Q: How can an antibody grip a site where arginines and glutamates lie among exposed backbone and small nonpolar patches? The target is the hypervirulence associated protein TUDOR domain-containing protein of Saccharomonospora xinjiangensis.

Target: MTEFKKGDRVRWDAGNQSSVGTVEEKITSETRAAGRTVRASEEHPQYLVRSEKTGRTAVHHPDKLHKAD

Starting antibody Fv: VH: QVQLQQSGTELMRPGASVKISCKAFGYTSTSGLMNWMKQRPGQGLDWIGYIITYSDYTTNNRKFKGKATLTVDRSSSTAYMELSSLTSEDSAVYYCARDDRASDAMAYWGQGTLVTVSA VL: DIVLTQSPTYLAVSLGQRATISCRASESVYEGGDDFLHWYQQKPGQPPKLLIYRASNLESGIPARFSGSGSRTDFTLTINPVETDDVATYYCQQFYDAPRTFGSGTKLEIK

This is the structural model for those sequences.
């Protein structure tokens, strides 16, 4: 499982577009983030990411994120 | 609960620069986005820009390009906005505001800093 | 830039009645099941206060007489019933795209 740290620059796909941003938080328990309830665990962590362009957040599984330059 | 304390009123002359501070207290939110807004007397709000406090990445409204510079000092949990080459058009109240993690909306606002530029 | 047009600019409502404030965006602020539009209240000498986030979600601590509706380009803030504490200016704000923009404001008064 790929691990990311706060501050890592990452990219992810959103529909036909790709986004670049920064990892803000590793989520390992049920919590509210990015306008929704996120159901994560230590075994199945998710990551809160923030778009550079818009400042909007999203939550993604680690396999949807890729390190960016 | 996050609380934001801004620096006090600034009385300035045209051509000067001013640096406004916004110190965060009781920070438990994971949001790293600090916004800055301008509001002229009796008027609406203009978004100046934001800084991602843990990466120093900034995005400014083009209306304020070359006017406003956003920085952060993480050791003191303080964000700064510097306004350069002041004119009377810069006379306004300036707010800092931080997004809430759950809503991604500006839920935490500083009290505002009045800047007056007199000819 | 996304322009937010509020109407009316000035609204006078009798105590206990319904106030309706409109916000129209120059382009859709909808993506992925969410409308990226918020509503704020501002009283003289105070910073804005968040009321409604993502079009229709009531912020914690805000009275249930405030509600938001609409989607994509057309949004409404409803205050029902209006109380004296509601005398303020109301702004919509989008964070769909940069620059983040605010509506021009609606000033609510009791007639």

A: It must complement both charges while satisfying any polar groups it buries. All structures and binding effects here are computed, not measured. Numbering is sequential along each chain; binder residues are marked VH or VL, and the rest are the target's.

Q: Is the mutant with VH isoleucine 52 to valine, VH aspartate 104 to serine and VL glutamate 31 to methionine a weaker or stronger partner?

A: Far weaker, by prediction, with no reliable pose. VH Ile52 originally rests against target Arg50, while VH Asp104 and VL Glu31 form salt bridges to Arg50 and Arg56 respectively. Removing both acids plausibly does the damage.

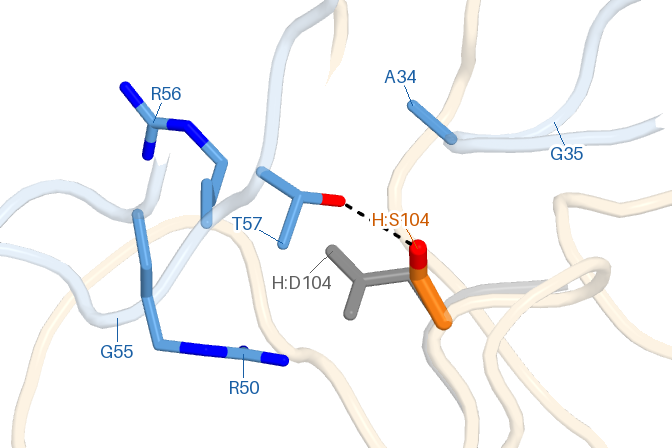
VH aspartate 104 to serine, old side chain gray and new orange, with target residues including Arg50 and Thr57 in blue. The close-ups each come from a single predicted structure, whose polar contacts are dashed; the text follows the consensus of the predictions, so the two can differ.

Q: Does VH arginine 101 to leucine improve recognition?

A: No, predicted recognition is about the same. The arginine's salt bridge to Glu25 and hydrogen bonds to Thr31, Arg32 and Ala34 give way to packing against Glu24 and Leu48, which may compensate.

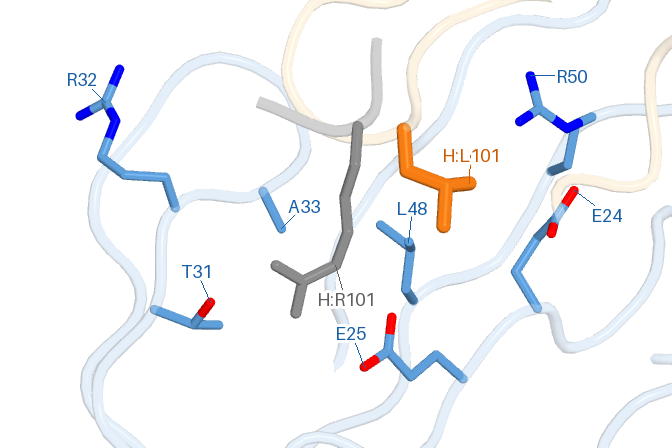
VH arginine 101 to leucine, near target Glu24, Glu25 and Leu48.

Q: What does VH tyrosine 50 to leucine do to binding?

A: It leaves modelled binding essentially unchanged. Hydrogen bonds to the Glu52 and Gly55 backbone disappear. Perhaps offsetting that, VL Asp97 pairs with Lys53 and VL Arg100 bonds to the Gly55 backbone.

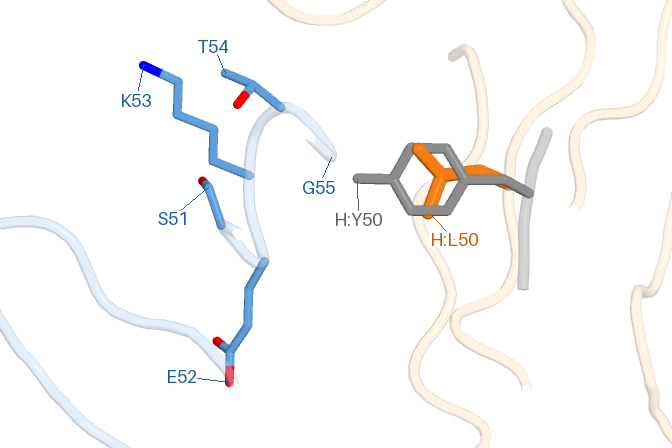
VH tyrosine 50 to leucine, near target Glu52, Thr54 and Gly55.

Q: Are VH leucine 33 to tryptophan, VH alanine 102 to aspartate and VL glutamate 31 to asparagine together beneficial, detrimental or neutral?

A: Severely detrimental in the prediction, which finds no trustworthy pose. Tryptophan may crowd Arg50, aspartate may fit poorly where alanine meets Arg32 and Gly35, and asparagine cannot keep the Arg56 salt bridge.

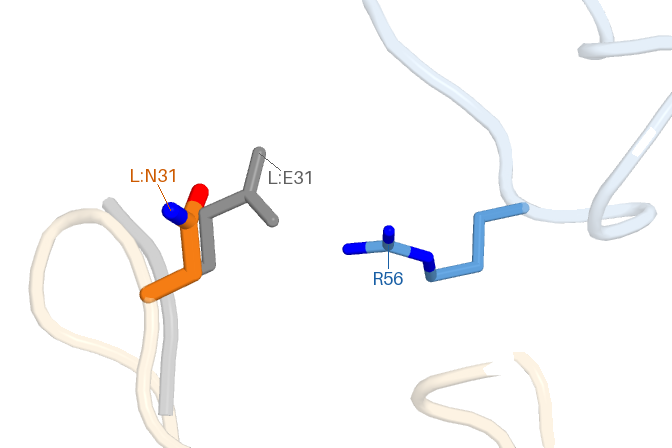
VL glutamate 31 to asparagine, overlaid on the earlier pose beside target Arg56.

Q: Do VH aspartate 104 to arginine, VL tyrosine 96 to aspartate and VL aspartate 97 to glutamate leave binding better or worse?

A: Much worse, as computed, with no dependable pose. A positive charge replaces a partner of Arg50, suggesting repulsion, and the ring lying against Arg56 goes too. The starting design remains the baseline.

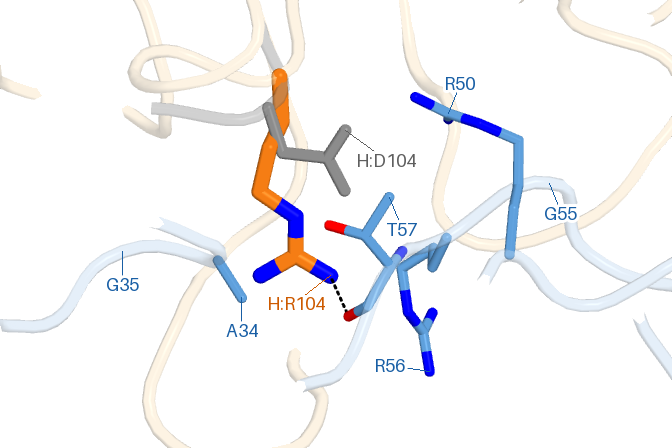
VH aspartate 104 to arginine, near target Arg50 and Thr57.

Q: Does VL phenylalanine 95 to isoleucine make a weaker or stronger partner?

A: Stronger, the prediction suggests, and this becomes the baseline. VL Ile95 keeps the packing against Arg56 and adds a hydrogen bond from its own backbone, perhaps because a smaller side chain lets the arginine settle closer. VH contacts shift too: VH Ile52 gains Thr22 and Glu52, while VH Tyr54 loses its hydrogen bond to Glu24.

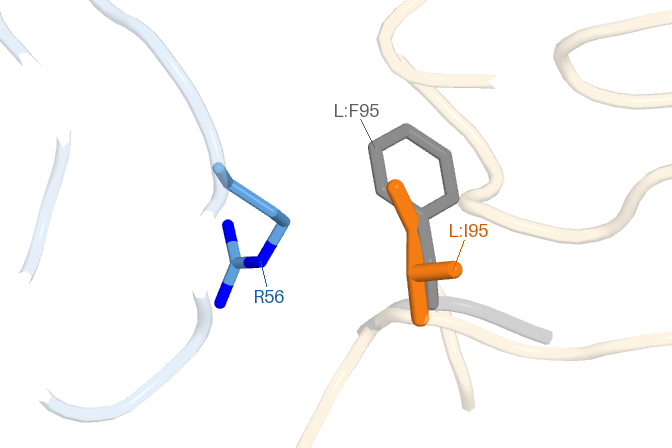
VL phenylalanine 95 to isoleucine, beside target Arg56.

Q: Do VH threonine 30 to methionine, VH tyrosine 54 to phenylalanine and VH arginine 101 to glutamine improve recognition?

A: No, computed recognition holds level. VH Phe54 still touches Lys6, without the hydrogen bond. VH Gln101 trades the Glu25 salt bridge for a hydrogen bond and reaches Leu48. VH position 30 makes no lasting contact either way.

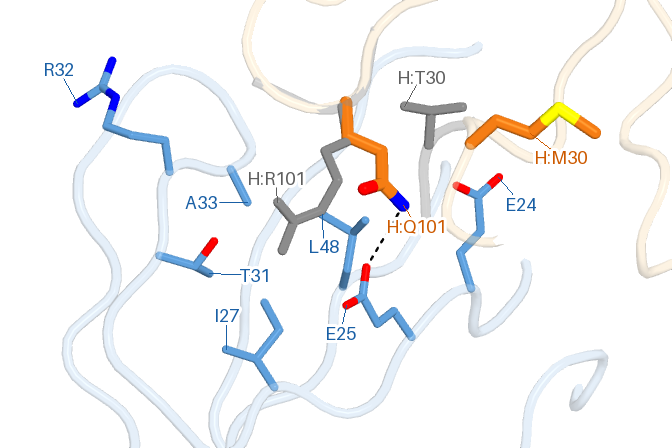
VH arginine 101 to glutamine and VH threonine 30 to methionine, with target Glu25 and Leu48.

Q: Explain what VH arginine 101 to tyrosine, VH alanine 102 to valine and VL aspartate 97 to serine do.

A: They enhance predicted binding, and all join the baseline. VH Tyr101 gives up Glu25 but lies against Ala33 and Leu48, its backbone bonding to Ala34 and Thr57. VH Val102 retains the Arg32 and Gly35 contacts, and VL Ser97 only grazes Arg56. Covering the nonpolar patch may help, though no mutation is isolated.

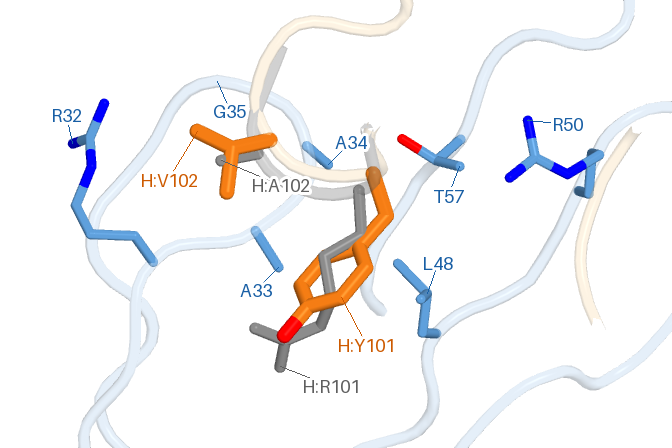
VH arginine 101 to tyrosine and VH alanine 102 to valine, near target Arg32, Ala33 and Leu48.

Q: Is VL serine 97 to glutamine beneficial, detrimental or neutral?

A: Neutral, as modelled. Either side chain merely brushes Arg56.

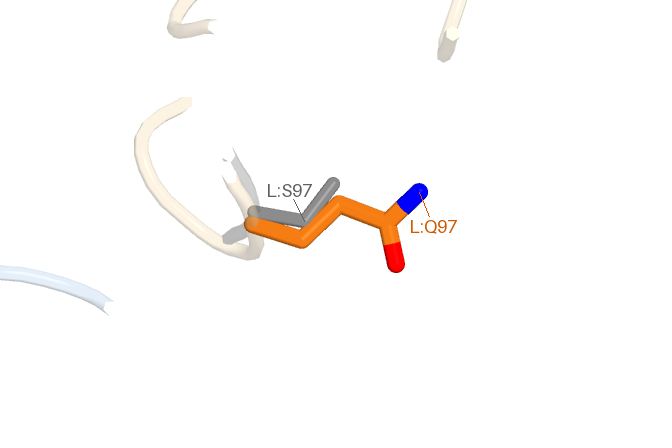
VL serine 97 to glutamine, with no target residue close enough to draw.

Q: Is binding better or worse with VH tyrosine 50 to phenylalanine, VH tyrosine 101 to phenylalanine and VL tyrosine 53 to serine?

A: Neither; expected binding is about equal. VH Phe101 keeps the tyrosine's contacts, so that hydroxyl seems dispensable. VH Phe50 loses its hydrogen bonds but still covers Thr54 and Gly55, and VH Thr59 bonds to the Glu52 backbone. VL Tyr53 has only a glancing Arg32 contact to lose.

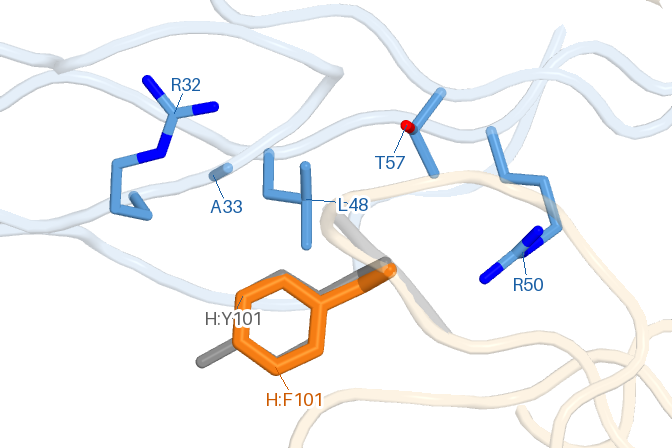
VH tyrosine 101 to phenylalanine, near target Ala33 and Leu48.

Q: Do VH tyrosine 50 to leucine, VH valine 102 to isoleucine and VH aspartate 104 to glutamate make a weaker or stronger partner?

A: Far weaker, by prediction, with no credible pose. The leucine alone is tolerated in the starting design, so suspicion falls on the others. Glutamate may be too long to engage both Arg50 and Thr57, or isoleucine may crowd Arg32.

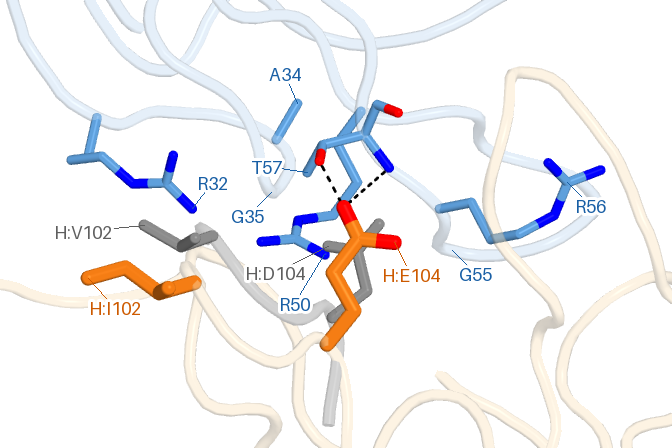
VH aspartate 104 to glutamate and VH valine 102 to isoleucine, near target Arg32, Arg50 and Thr57.

Q: Does VL aspartate 35 to asparagine improve recognition?

A: No, modelled recognition is unaffected. Neither residue has a stable contact with the target.

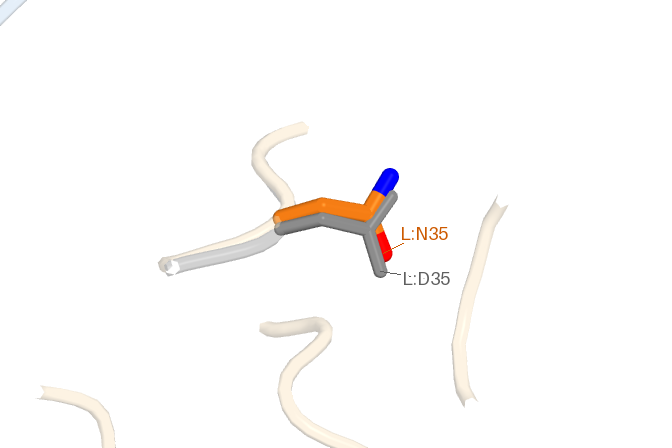
VL aspartate 35 to asparagine, with no target residue within drawing range.

Q: What do VH tyrosine 54 to leucine, VL aspartate 35 to asparagine and VL alanine 98 to tryptophan do?

A: They enhance computed binding and enter the baseline. VH Leu54 nestles against Lys6, Gly7 and Glu24, where the tyrosine meets only Lys6. That fit may explain the gain, since the asparagine is neutral alone, but VL Trp98 could contribute despite only skimming Lys53.

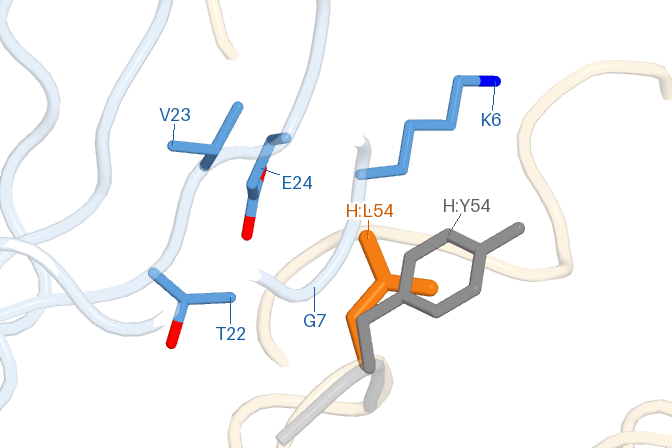
VH tyrosine 54 to leucine, near target Lys6, Gly7 and Glu24.

Q: Choose a label for VH glycine 32 to serine: beneficial, detrimental or neutral.

A: Detrimental, in the prediction. Serine adds a hydrogen bond and packing at Glu24, which glycine hardly reaches, while VH Leu54 shifts from Gly7 to Thr22. These contacts don't readily explain the loss.

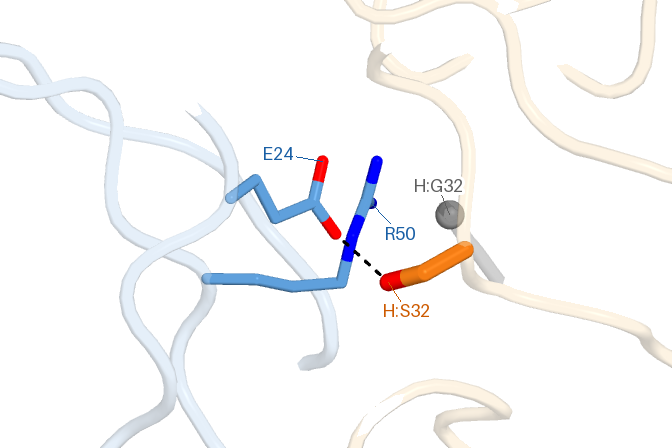
VH glycine 32 to serine, near target Glu24 and Arg50.

Q: Do VH glycine 32 to asparagine, VH serine 55 to glycine and VH tyrosine 57 to tryptophan leave binding better or worse?

A: Much worse, as modelled. VH Trp57 adds a hydrogen bond to Glu52, but Thr22 loses both its bond to VH Ser55 and its packing with VH Ile52. Uncovering Thr22 may be costly, as may replacing flexible VH Gly32 with an asparagine that scarcely meets the target.

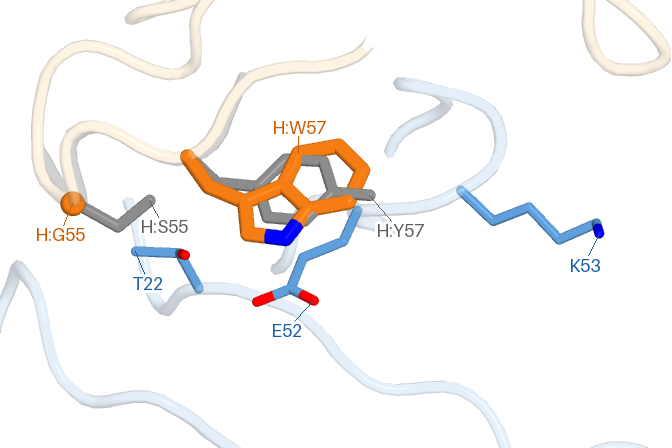
VH tyrosine 57 to tryptophan and VH serine 55 to glycine, near target Thr22 and Glu52.

Q: Is the mutant with VH leucine 54 to tyrosine, VH valine 102 to alanine and VL isoleucine 95 to arginine a weaker or stronger partner?

A: Far weaker, as computed, and its placement is uncertain. Both VH mutations restore starting residues, beside Lys6 and Arg32 respectively. The new arginine replaces a side chain lying against Arg56, where it probably meets repulsion.

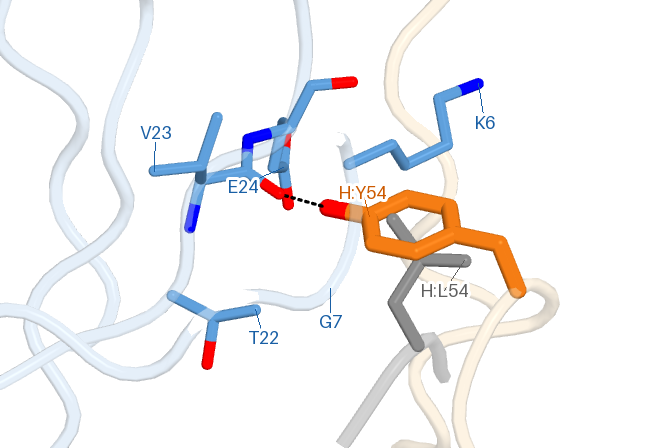
VH leucine 54 to tyrosine, near target Lys6, Gly7 and Glu24.

Q: Do VH glycine 32 to asparagine, VH tyrosine 101 to aspartate and VL tyrosine 53 to phenylalanine improve recognition?

A: No, predicted recognition worsens sharply. VH Asp101 abandons Ala33 and Leu48, sits near like-charged Glu24 and pairs with Arg50, which loses its bridge to VH Asp99. That looks a poor trade, though VH Asn32 may also hurt despite bonding to Glu24. VL Phe53 makes no lasting contact.

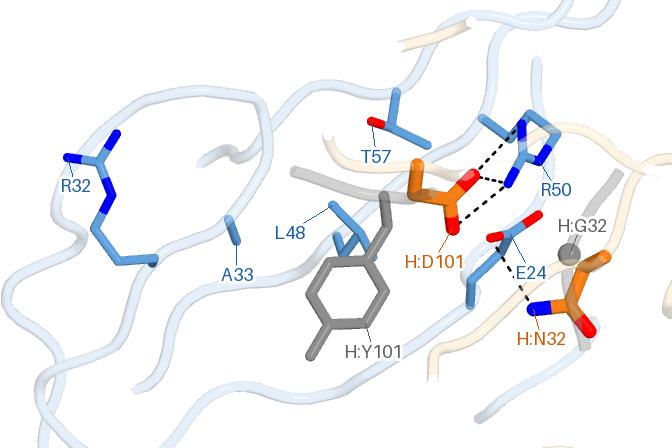
VH tyrosine 101 to aspartate and VH glycine 32 to asparagine, near target Glu24, Leu48 and Arg50.

Q: Which design comes out best?

A: The one carrying VH Leu54, Tyr101 and Val102 with VL Asn35, Ile95, Ser97 and Trp98. It is predicted to bind far better than the start, with a confidently modelled interface.

Final design: VH: QVQLQQSGTELMRPGASVKISCKAFGYTSTSGLMNWMKQRPGQGLDWIGYIITLSDYTTNNRKFKGKATLTVDRSSSTAYMELSSLTSEDSAVYYCARDDYVSDAMAYWGQGTLVTVSA VL: DIVLTQSPTYLAVSLGQRATISCRASESVYEGGDNFLHWYQQKPGQPPKLLIYRASNLESGIPARFSGSGSRTDFTLTINPVETDDVATYYCQQIYSWPRTFGSGTKLEIK

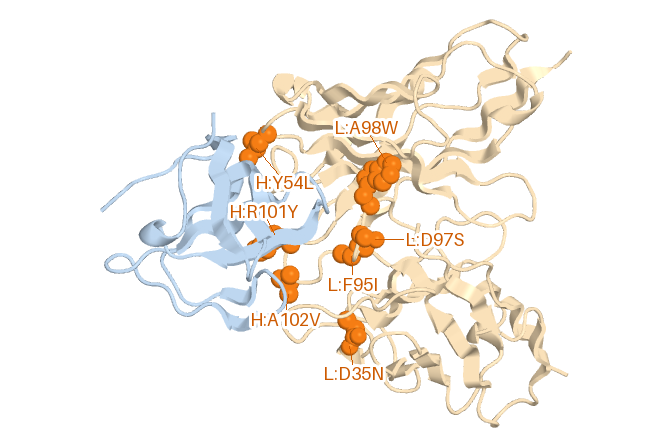
The final complex, target pale blue and binder pale orange, with side chains that differ from the start as orange spheres.

Q: What does this target want from a binder?

A: The predictions favor acids and snug packing around Arg50 and Arg56. Arg50 takes salt bridges from VH Asp99 and VH Asp104, flanked by VH Leu33 and VH Ile52. Arg56 takes VL Glu31, packing from VL Phe36 and VL Ile95, and backbone hydrogen bonds from VL positions 95 and 96.

They also favor, mostly on evidence from combined mutations, an aromatic ring at VH 101 over Ala33 and Leu48, a compact nonpolar residue at VH 102, leucine at VH 54 and serine at VH 55 against Thr22. VH 50 and VL 97 are more forgiving.

They argue against replacing VH Gly32 and, less cleanly, against changing VH Asp104 even to glutamate, neutralizing VL Glu31, putting an acid at VH 101, or adding positive charge beside Arg50 or Arg56.